User: The target is a rubrerythrin diiron-binding domain-containing protein from Bacteroidota.
Target sequence: MINNNVLFRLSNLCIFETKKAMENKAAIDILKTAIIMEKRGQAMYEEVVEKTKSEDVKKIFRTMADEENMHAKFLGEQLKNLMNNNSFVKQDLHAAEMDESIISEILTDKITSEISGAGFEAAAIGAAIDMETKSIEVYRKRAEESNDQNEKDLFNWLADWEKGHYEVLNKLDQELKESIWNDNQFFPF
Starting minibinder, 67 residues: MDELLRRIFDAIVELFEDAGGDPERRREAAAFFRALFEFWSDPDADEEDLDDLLDELEEVLERRRRR

Folding the sequences together gives this model.
């Protein structure tokens, strides 16, 4: 014998659980997609490392590849917890900064003299900028749309990392373009 | 999939080596490289898309070798 208050509560629990299940499925899909993006970025950067003859480009892309791997690890932790416990957990999100010694080397005239011209390394830097720009947009948008502070914190943290990558790559790209432009202005050489 | 990526990178490196200082050939190699990044970073892209890219690369390289 079920009274009207119990029926009302059971009906509301069913609606709530259905809506929660739909939200979790969407979040699971977004986390899986983000992991794919991170692992594919890592693989691209690792191939640049293997093919380049520039030791400084190798250091930059190796560092970025290692950081993409770390991002996938943090995403995987949230995915696992969401699948097992239907919740996001608070993570220990470290400051999003590249190694300062590598940044110093990137911003020297030496690296631009090693990779000046429209070669493989310049093309890799340009393509990486496009990839990082897309990642920033995806992660910022997910953080804005999320209703869970732990998810927001993760995706904003990821976006901050990718912005750091973008800024380094963009500075290199700008210096390469300025070098090519200045050389052309000194024609006839 | 990893082997396919490696083969495409090898072909792109060869295009850059073949291009030397020729600006048009450098732009062509760079365009393939950007296409690779675009396809590879798309979680919905599949092996057929990358096979097609490799086929186009190999056609260009074959054309260059006949000279």
């Amino acid at each position: 014998m079920i009274n009207n208050n119990v029926l009302f509560r059971l009906s509301n629990l069913c609606i709530f659980e259905t809506k929660k299940a739909m939200e979790n499925k969407a979040a699971i899909d977004i986390l899986k997609t983000a992991i794919i993006m991170e692992k594919r970025g890592q693989a691209m950067y690792e191939e640049v490392v293997e093919k380049t003859k520039s030791e400084d480009v190798k250091k930059i892309f190796r560092t970025m590849a290692d950081e993409e791997n770390m991002h996938a690890k943090f995403l995987g932790e949230q995915l696992k917890n969401l699948m097992n416990n239907n919740s996001f957990v608070k993570q220990d999100l470290h400051a999003a900064e590249m190694d300062e010694s590598i940044i110093s080397e990137i911003l020297t005239d030496k690296i631009t003299s090693e990779i000046s011209g429209a070669g493989f390394e310049a093309a890799a830097i340009g393509a990486a900028i496009d990839m990082e720009t897309k990642s920033i947009e995806v992660y910022r948008k997910r953080a804005e749309e999320s209703n869970d502070q732990n998810e927001k914190d993760l995706f904003n943290w990821l976006a901050d990392w990718e912005k750091g990558h973008y800024e380094v790559l963009n500075k290199l790209d700008q210096e390469l373009k300025e070098s090519i432009w200045n050389d052309n202005q000194f024609f006839p050489f | 999939m990893d082997e396919l990526l490696r083969r495409i990178f090898d072909a792109i490196v060869e295009l850059f080596e073949d291009a030397g200082g020729d600006p048009e050939r450098r732009r062509e190699a760079a365009a393939f490289f950007r296409a690779l990044f675009e396809f590879w970073s798309d979680p919905d892209a599949d092996e057929e898309d990358l096979d097609d890219l490799l086929d186009e690369l190999e056609e260009v390289l074959e054309r260059r070798r006949r000279r």
How does the binder sit?

Expert: Its first two helices lie against a mostly helical surface. Binder F9, F16, F33 and F37 cover a nonpolar stretch including target M44, F120, A123 and M131, while binder W40 hydrogen-bonds with target R40. Binder R6, D10 and R34 form salt bridges with target E47, K51 and D130, respectively. All structures and effects on binding here are computed, not measured.

User: Call the best design so far the template. Does D10F+F16V+R34Y bind more strongly than it?

Expert: No, predicted binding is far weaker, and the binder has no reliable placement. The mutations remove the charges paired with target K51 and D130 and shrink the side chain covering target G119, F120 and A123. Any of these could contribute.

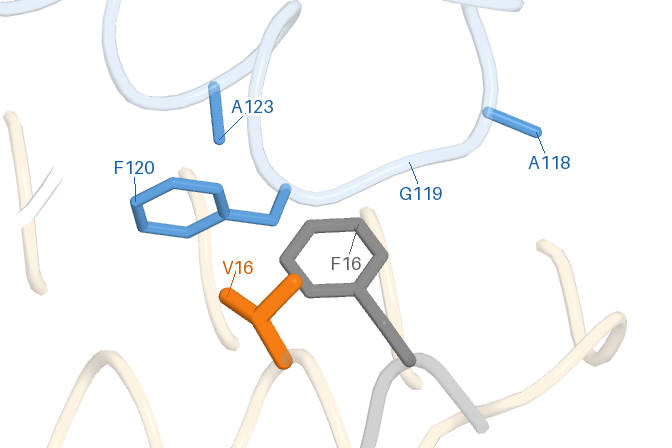
F16V beside target A118, G119, F120 and A123, with the old side chain gray, the new one orange and target residues blue. Dashes in these pictures mark polar contacts in a single prediction; the text follows the consensus of the predictions, so the two can differ.

User: Tell me whether R27A affects binding.

Expert: It doesn't appear to in the prediction, so the template stays. On the second helix, R27 has no lasting target contact, and alanine only grazes target P188.

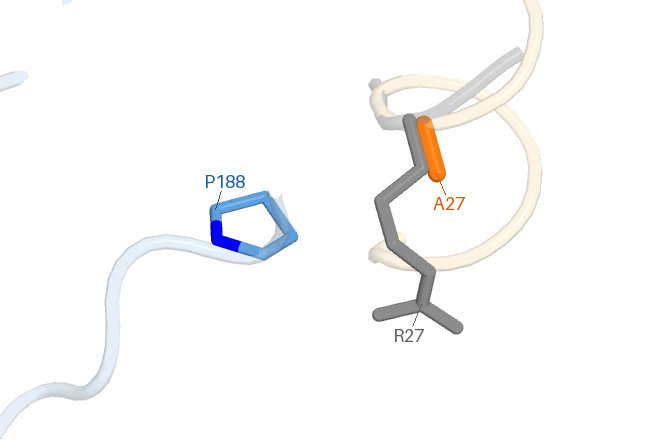
R27A near target P188.

User: Is L5A predicted to strengthen or weaken binding?

Expert: To weaken it. Early in the first helix, L5 rests against target A43 and E47. Alanine loses those contacts, probably because it is too short to reach.

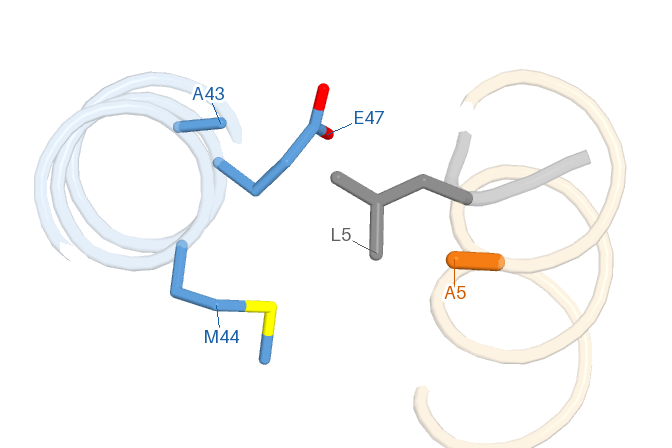
L5A with target A43, M44 and E47.

User: Does F9E+F37G give stronger binding than the template?

Expert: No, modelled binding falls sharply and the pose becomes uncertain. F9 lies against target M44, E47, V48, K51 and F120, and F37 against target M44, A127, A128 and M131. Glutamate brings charge to a largely oily site, while glycine removes a side chain and tends to loosen helices. Their effects cannot be separated here.

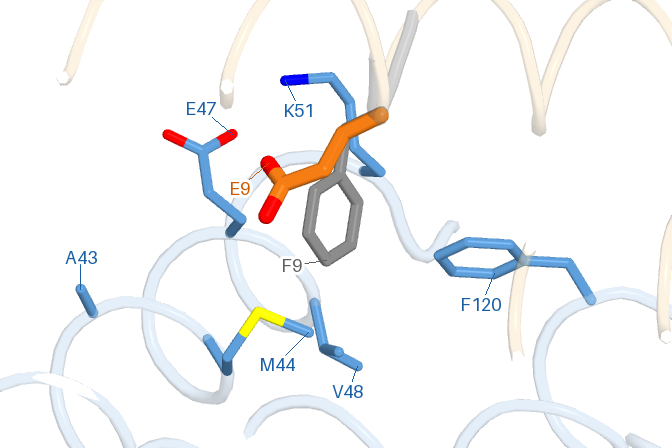
F9E laid onto the template's pose, with target M44, E47, V48, K51 and F120.

User: Tell me whether D10N+F16R affects binding.

Expert: It seems to: predicted binding is much weaker, with no trustworthy pose. Asparagine cannot keep D10's salt bridge to target K51, and arginine puts a charge where F16 covers target G119, F120 and A123. Either could be costly.

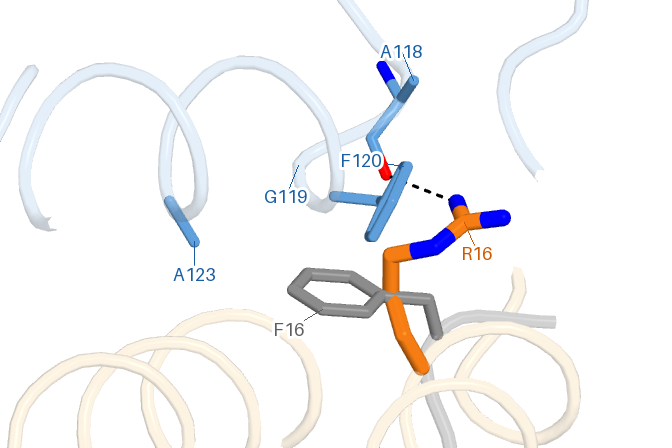
F16R with target A118, G119, F120 and A123.

User: Is V13T expected to strengthen or weaken binding?

Expert: Neither; predicted binding stays about the same. On the first helix, V13 leans on target K51 and F120, which threonine only brushes. The similar shape may suffice, or these contacts may contribute little.

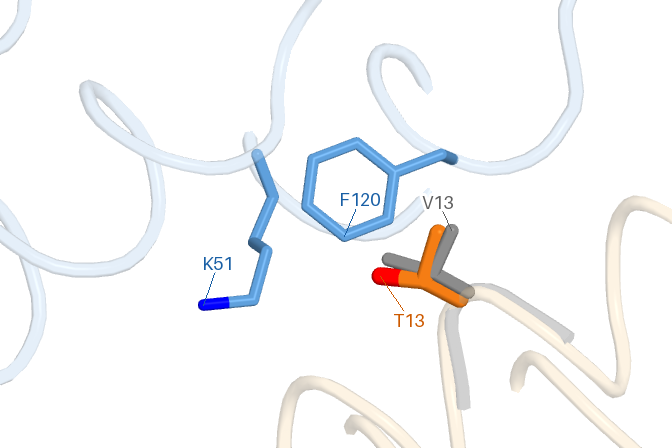
V13T with target K51 and F120.

User: Does F9R+F16W+F33Y improve on the template?

Expert: No, computed binding is far weaker, and no dependable pose emerges. All three phenylalanines meet target F120, and F33 also covers target A123 and A124. Adding a charge, a larger ring and a hydroxyl together probably disrupts that nonpolar cluster.

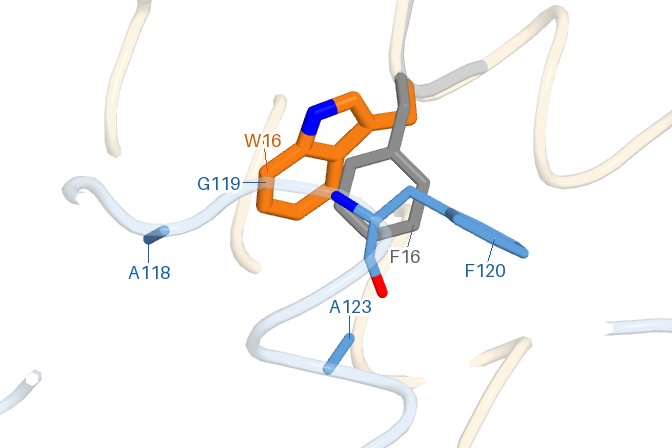
F16W laid onto the template's pose, with target A118, G119, F120 and A123.

User: Tell me whether F16S+R26Q+F33Q affects binding.

Expert: It seems to: predicted binding drops steeply, and the binder's position is unresolved. Polar side chains replace both rings over target F120 and A123, and the arginine resting on target A118 is shortened. Lost nonpolar cover is a plausible cause, though no mutation is isolated.

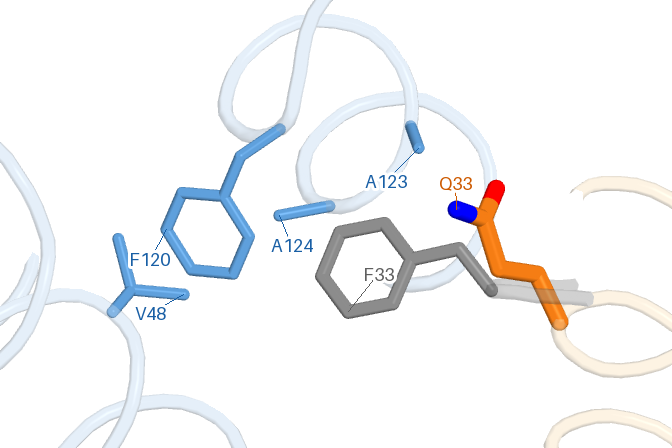
F33Q with target V48, F120, A123 and A124.

User: Is F16W alone predicted to strengthen or weaken binding?

Expert: To weaken it greatly. Tryptophan keeps the contacts with target G119, F120 and A123 and adds hydrogen bonding to the backbone of target A118 and G119. The contacts don't explain the loss, although the larger ring may fit poorly so close to the backbone.

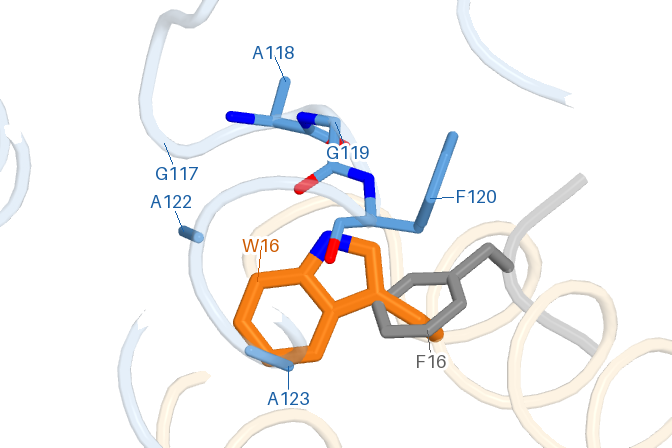
F16W with target A118, G119, F120 and A123.

User: Does F16M bind more strongly than the template?

Expert: No, predicted binding weakens. Methionine still meets target G119 and F120 but loses A123. Together with the tryptophan result, this suggests the site suits phenylalanine's particular size and flat shape.

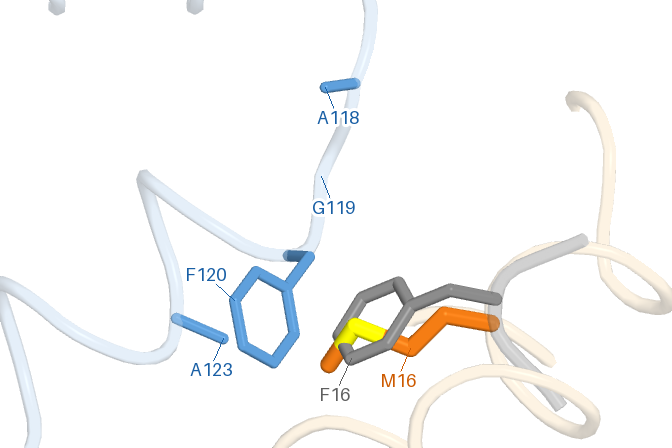
F16M with target A118, G119, F120 and A123.

User: Tell me whether L5D+R6T+E17R affects binding.

Expert: It seems to: modelled binding is far weaker, without a credible pose. Aspartate puts a negative charge beside target E47, where leucine lay, and threonine removes R6's salt bridge to that same glutamate. Repulsion is plausible. Binder E17 has no stable target contact, but its reversal cannot be excluded as a cause.

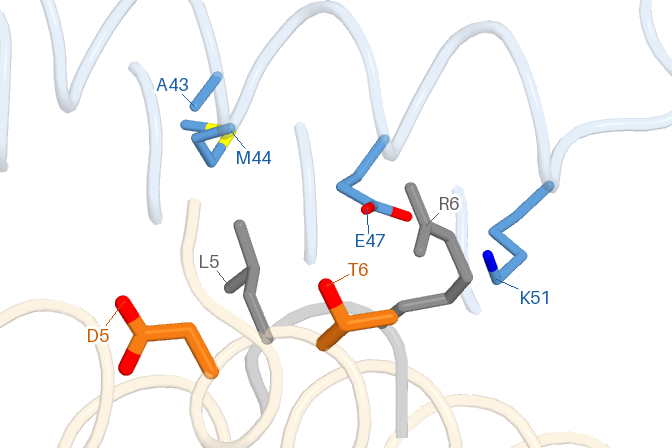
L5D+R6T with target A43, M44, E47 and K51.

User: Is F9N predicted to strengthen or weaken binding?

Expert: To weaken it severely; this mutation alone leaves the pose in doubt. Small, polar asparagine probably cannot fill the space among target M44, V48 and F120. That agrees with the candidates carrying glutamate or arginine here.

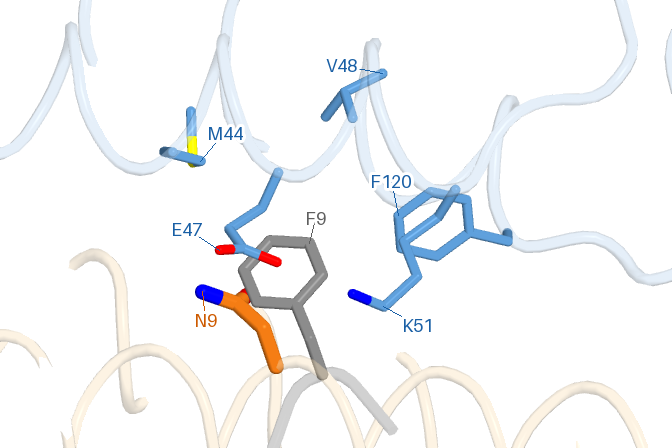
F9N with target M44, E47, V48, K51 and F120.

User: Does F9M+V13A+P23R outperform the template?

Expert: Yes, predicted binding is stronger, and this candidate becomes the template. M9 keeps target E47, V48 and F120 but loses M44 and K51. A13 retains only target F120, and position 23, on the second helix, has no regular contact as either proline or arginine. These reduced contacts don't explain the gain, and no one mutation can be credited. Position 9 does seem to accept a flexible nonpolar chain.

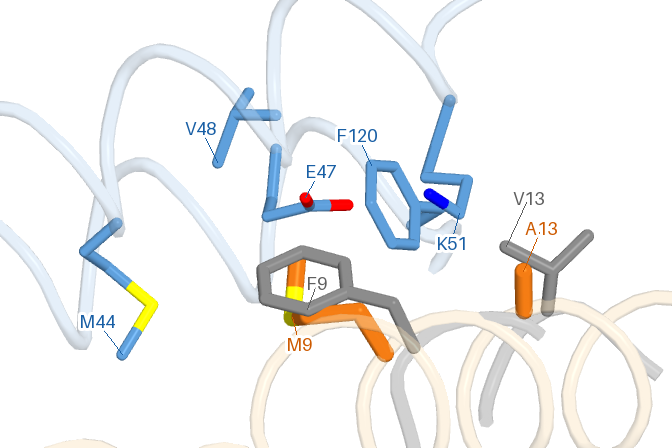
F9M+V13A with target M44, E47, V48, K51 and F120.

User: Tell me whether F33M affects binding.

Expert: It seems to: predicted binding improves, so F33M joins the template. Methionine covers target F120, A123 and A124 just as phenylalanine does, while binder M9 loses target V48. The contacts offer no clear explanation, but a flexible chain may settle better over the small alanines.

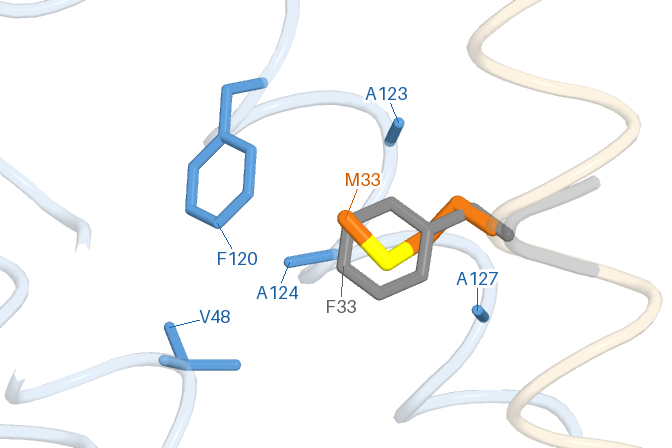
F33M with target V48, F120, A123, A124 and A127.

User: Is L36I+A45T predicted to strengthen or weaken binding?

Expert: To strengthen it, and both mutations are carried forward. On the second helix, isoleucine keeps leucine's contact with target M44. In the following loop, threonine only skims target R40, as alanine does. Binder M9 also regains target M44, so a snugger fit around that methionine may help, though neither mutation is tested alone.

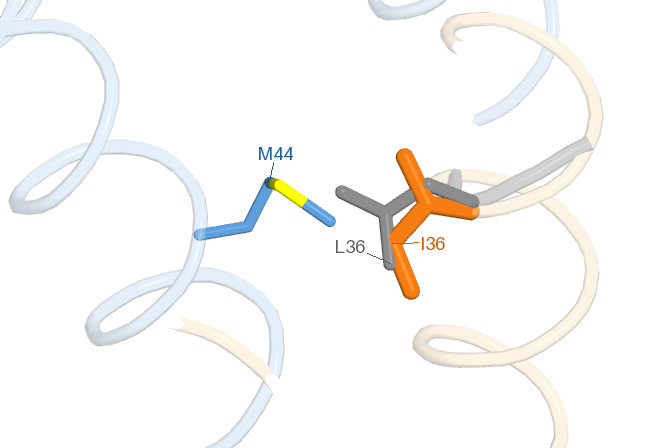
L36I with target M44.

User: Does F39Q bind more strongly than this template?

Expert: No; predicted binding roughly matches it, and the template is unchanged. Either side chain makes only glancing contact with target R40, which may be why a polar one is tolerated. A salt bridge appears between binder E38 and target K134, without an evident benefit.

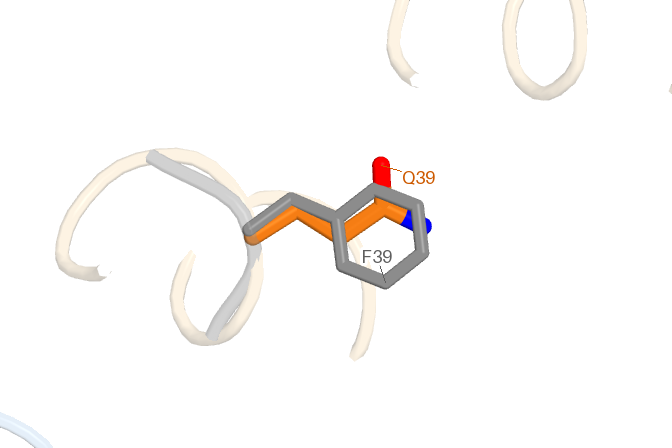
F39Q, with no target residue close enough to be drawn.

User: Tell me whether R26L+I36L+W40Y affects binding.

Expert: It doesn't appear to in the model, so the template stands. L26 and L36 have only faint contact with target A118 and M44, respectively. Tyrosine keeps the hydrogen bond from the binder's backbone to target R40 and still lies against target R40 and M44. It loses tryptophan's bond to that arginine's backbone and the contact with target A43. Binder M9 loses target M44, while binder F37 gains target Y45, which may partly compensate.

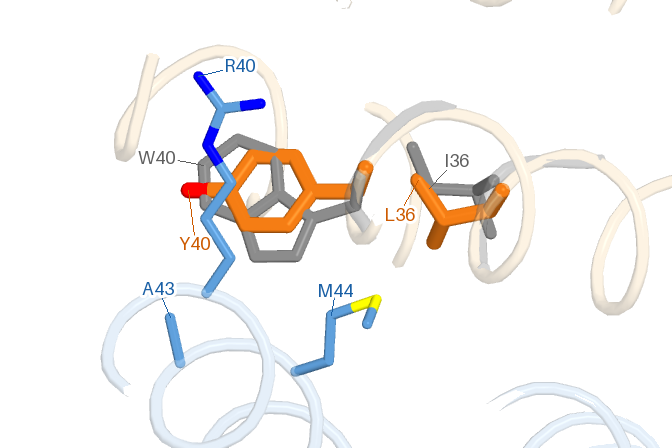
W40Y+I36L with target R40, A43 and M44.

User: Is L5A+F37Q+P43A predicted to strengthen or weaken binding?

Expert: To weaken it greatly. Binder A5 hardly reaches target A43 and E47. Q37 keeps target A127 and M131 and meets D130, but loses M44, A124 and A128. In the loop, alanine trades proline's contact with target T33 for light touches on target T33, M37 and R40.

Elsewhere, binder I36 loses target M44 and binder D10 nears the like-charged target E47, while binder I12 and M33 gain target F120 and A127, respectively. Uncovering M44 probably hurts, but the mutations' shares are unknown.

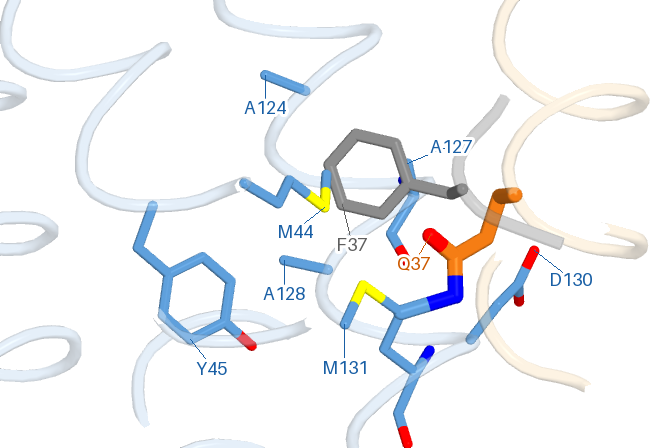
F37Q with target M44, Y45, A124, A127, A128, D130 and M131.

User: Which design is best overall?

Expert: The one carrying F9M+V13A+P23R+F33M+L36I+A45T. Its interface is confidently modelled, and its predicted binding is far stronger than the starting design's.
Final sequence: MDELLRRIMDAIAELFEDAGGDRERRREAAAFMRAIFEFWSDPDTDEEDLDDLLDELEEVLERRRRR

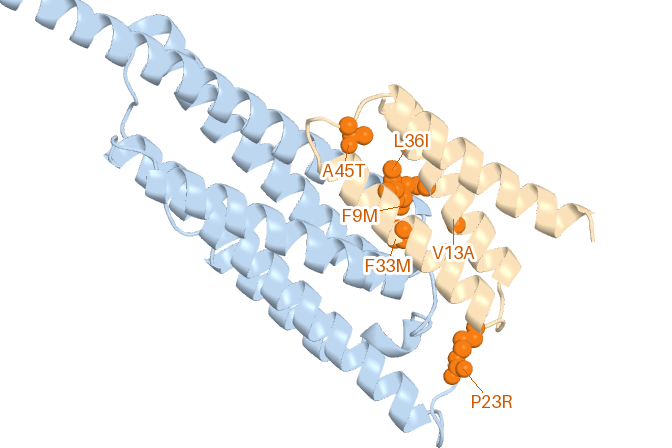
The final complex, with the target pale blue, the binder pale orange and side chains that differ from the start as orange spheres.

User: What does this target want from a binder?

Expert: The predictions favor well-fitted nonpolar cover around target M44 and F120. On the binder's first helix, that means leucine's reach at position 5, methionine or phenylalanine at 9, and phenylalanine at 16. On the second, methionine is preferred to phenylalanine at 33, with I36 and F37 over target M44, though support for those two comes only from combined mutations.

An aromatic residue at binder position 40 meets target R40 and M44, and binder D10 pairs with target K51, but neither is tested alone. Positions 13, 27 and 39 tolerate the changes tried.

The predictions argue against polar or charged residues at 9, shortening L5, and either tryptophan or methionine at 16. Combinations that put polar side chains at 16, 33 or 37 also fare badly. An extra hydrogen bond or salt bridge does not by itself promise stronger predicted binding.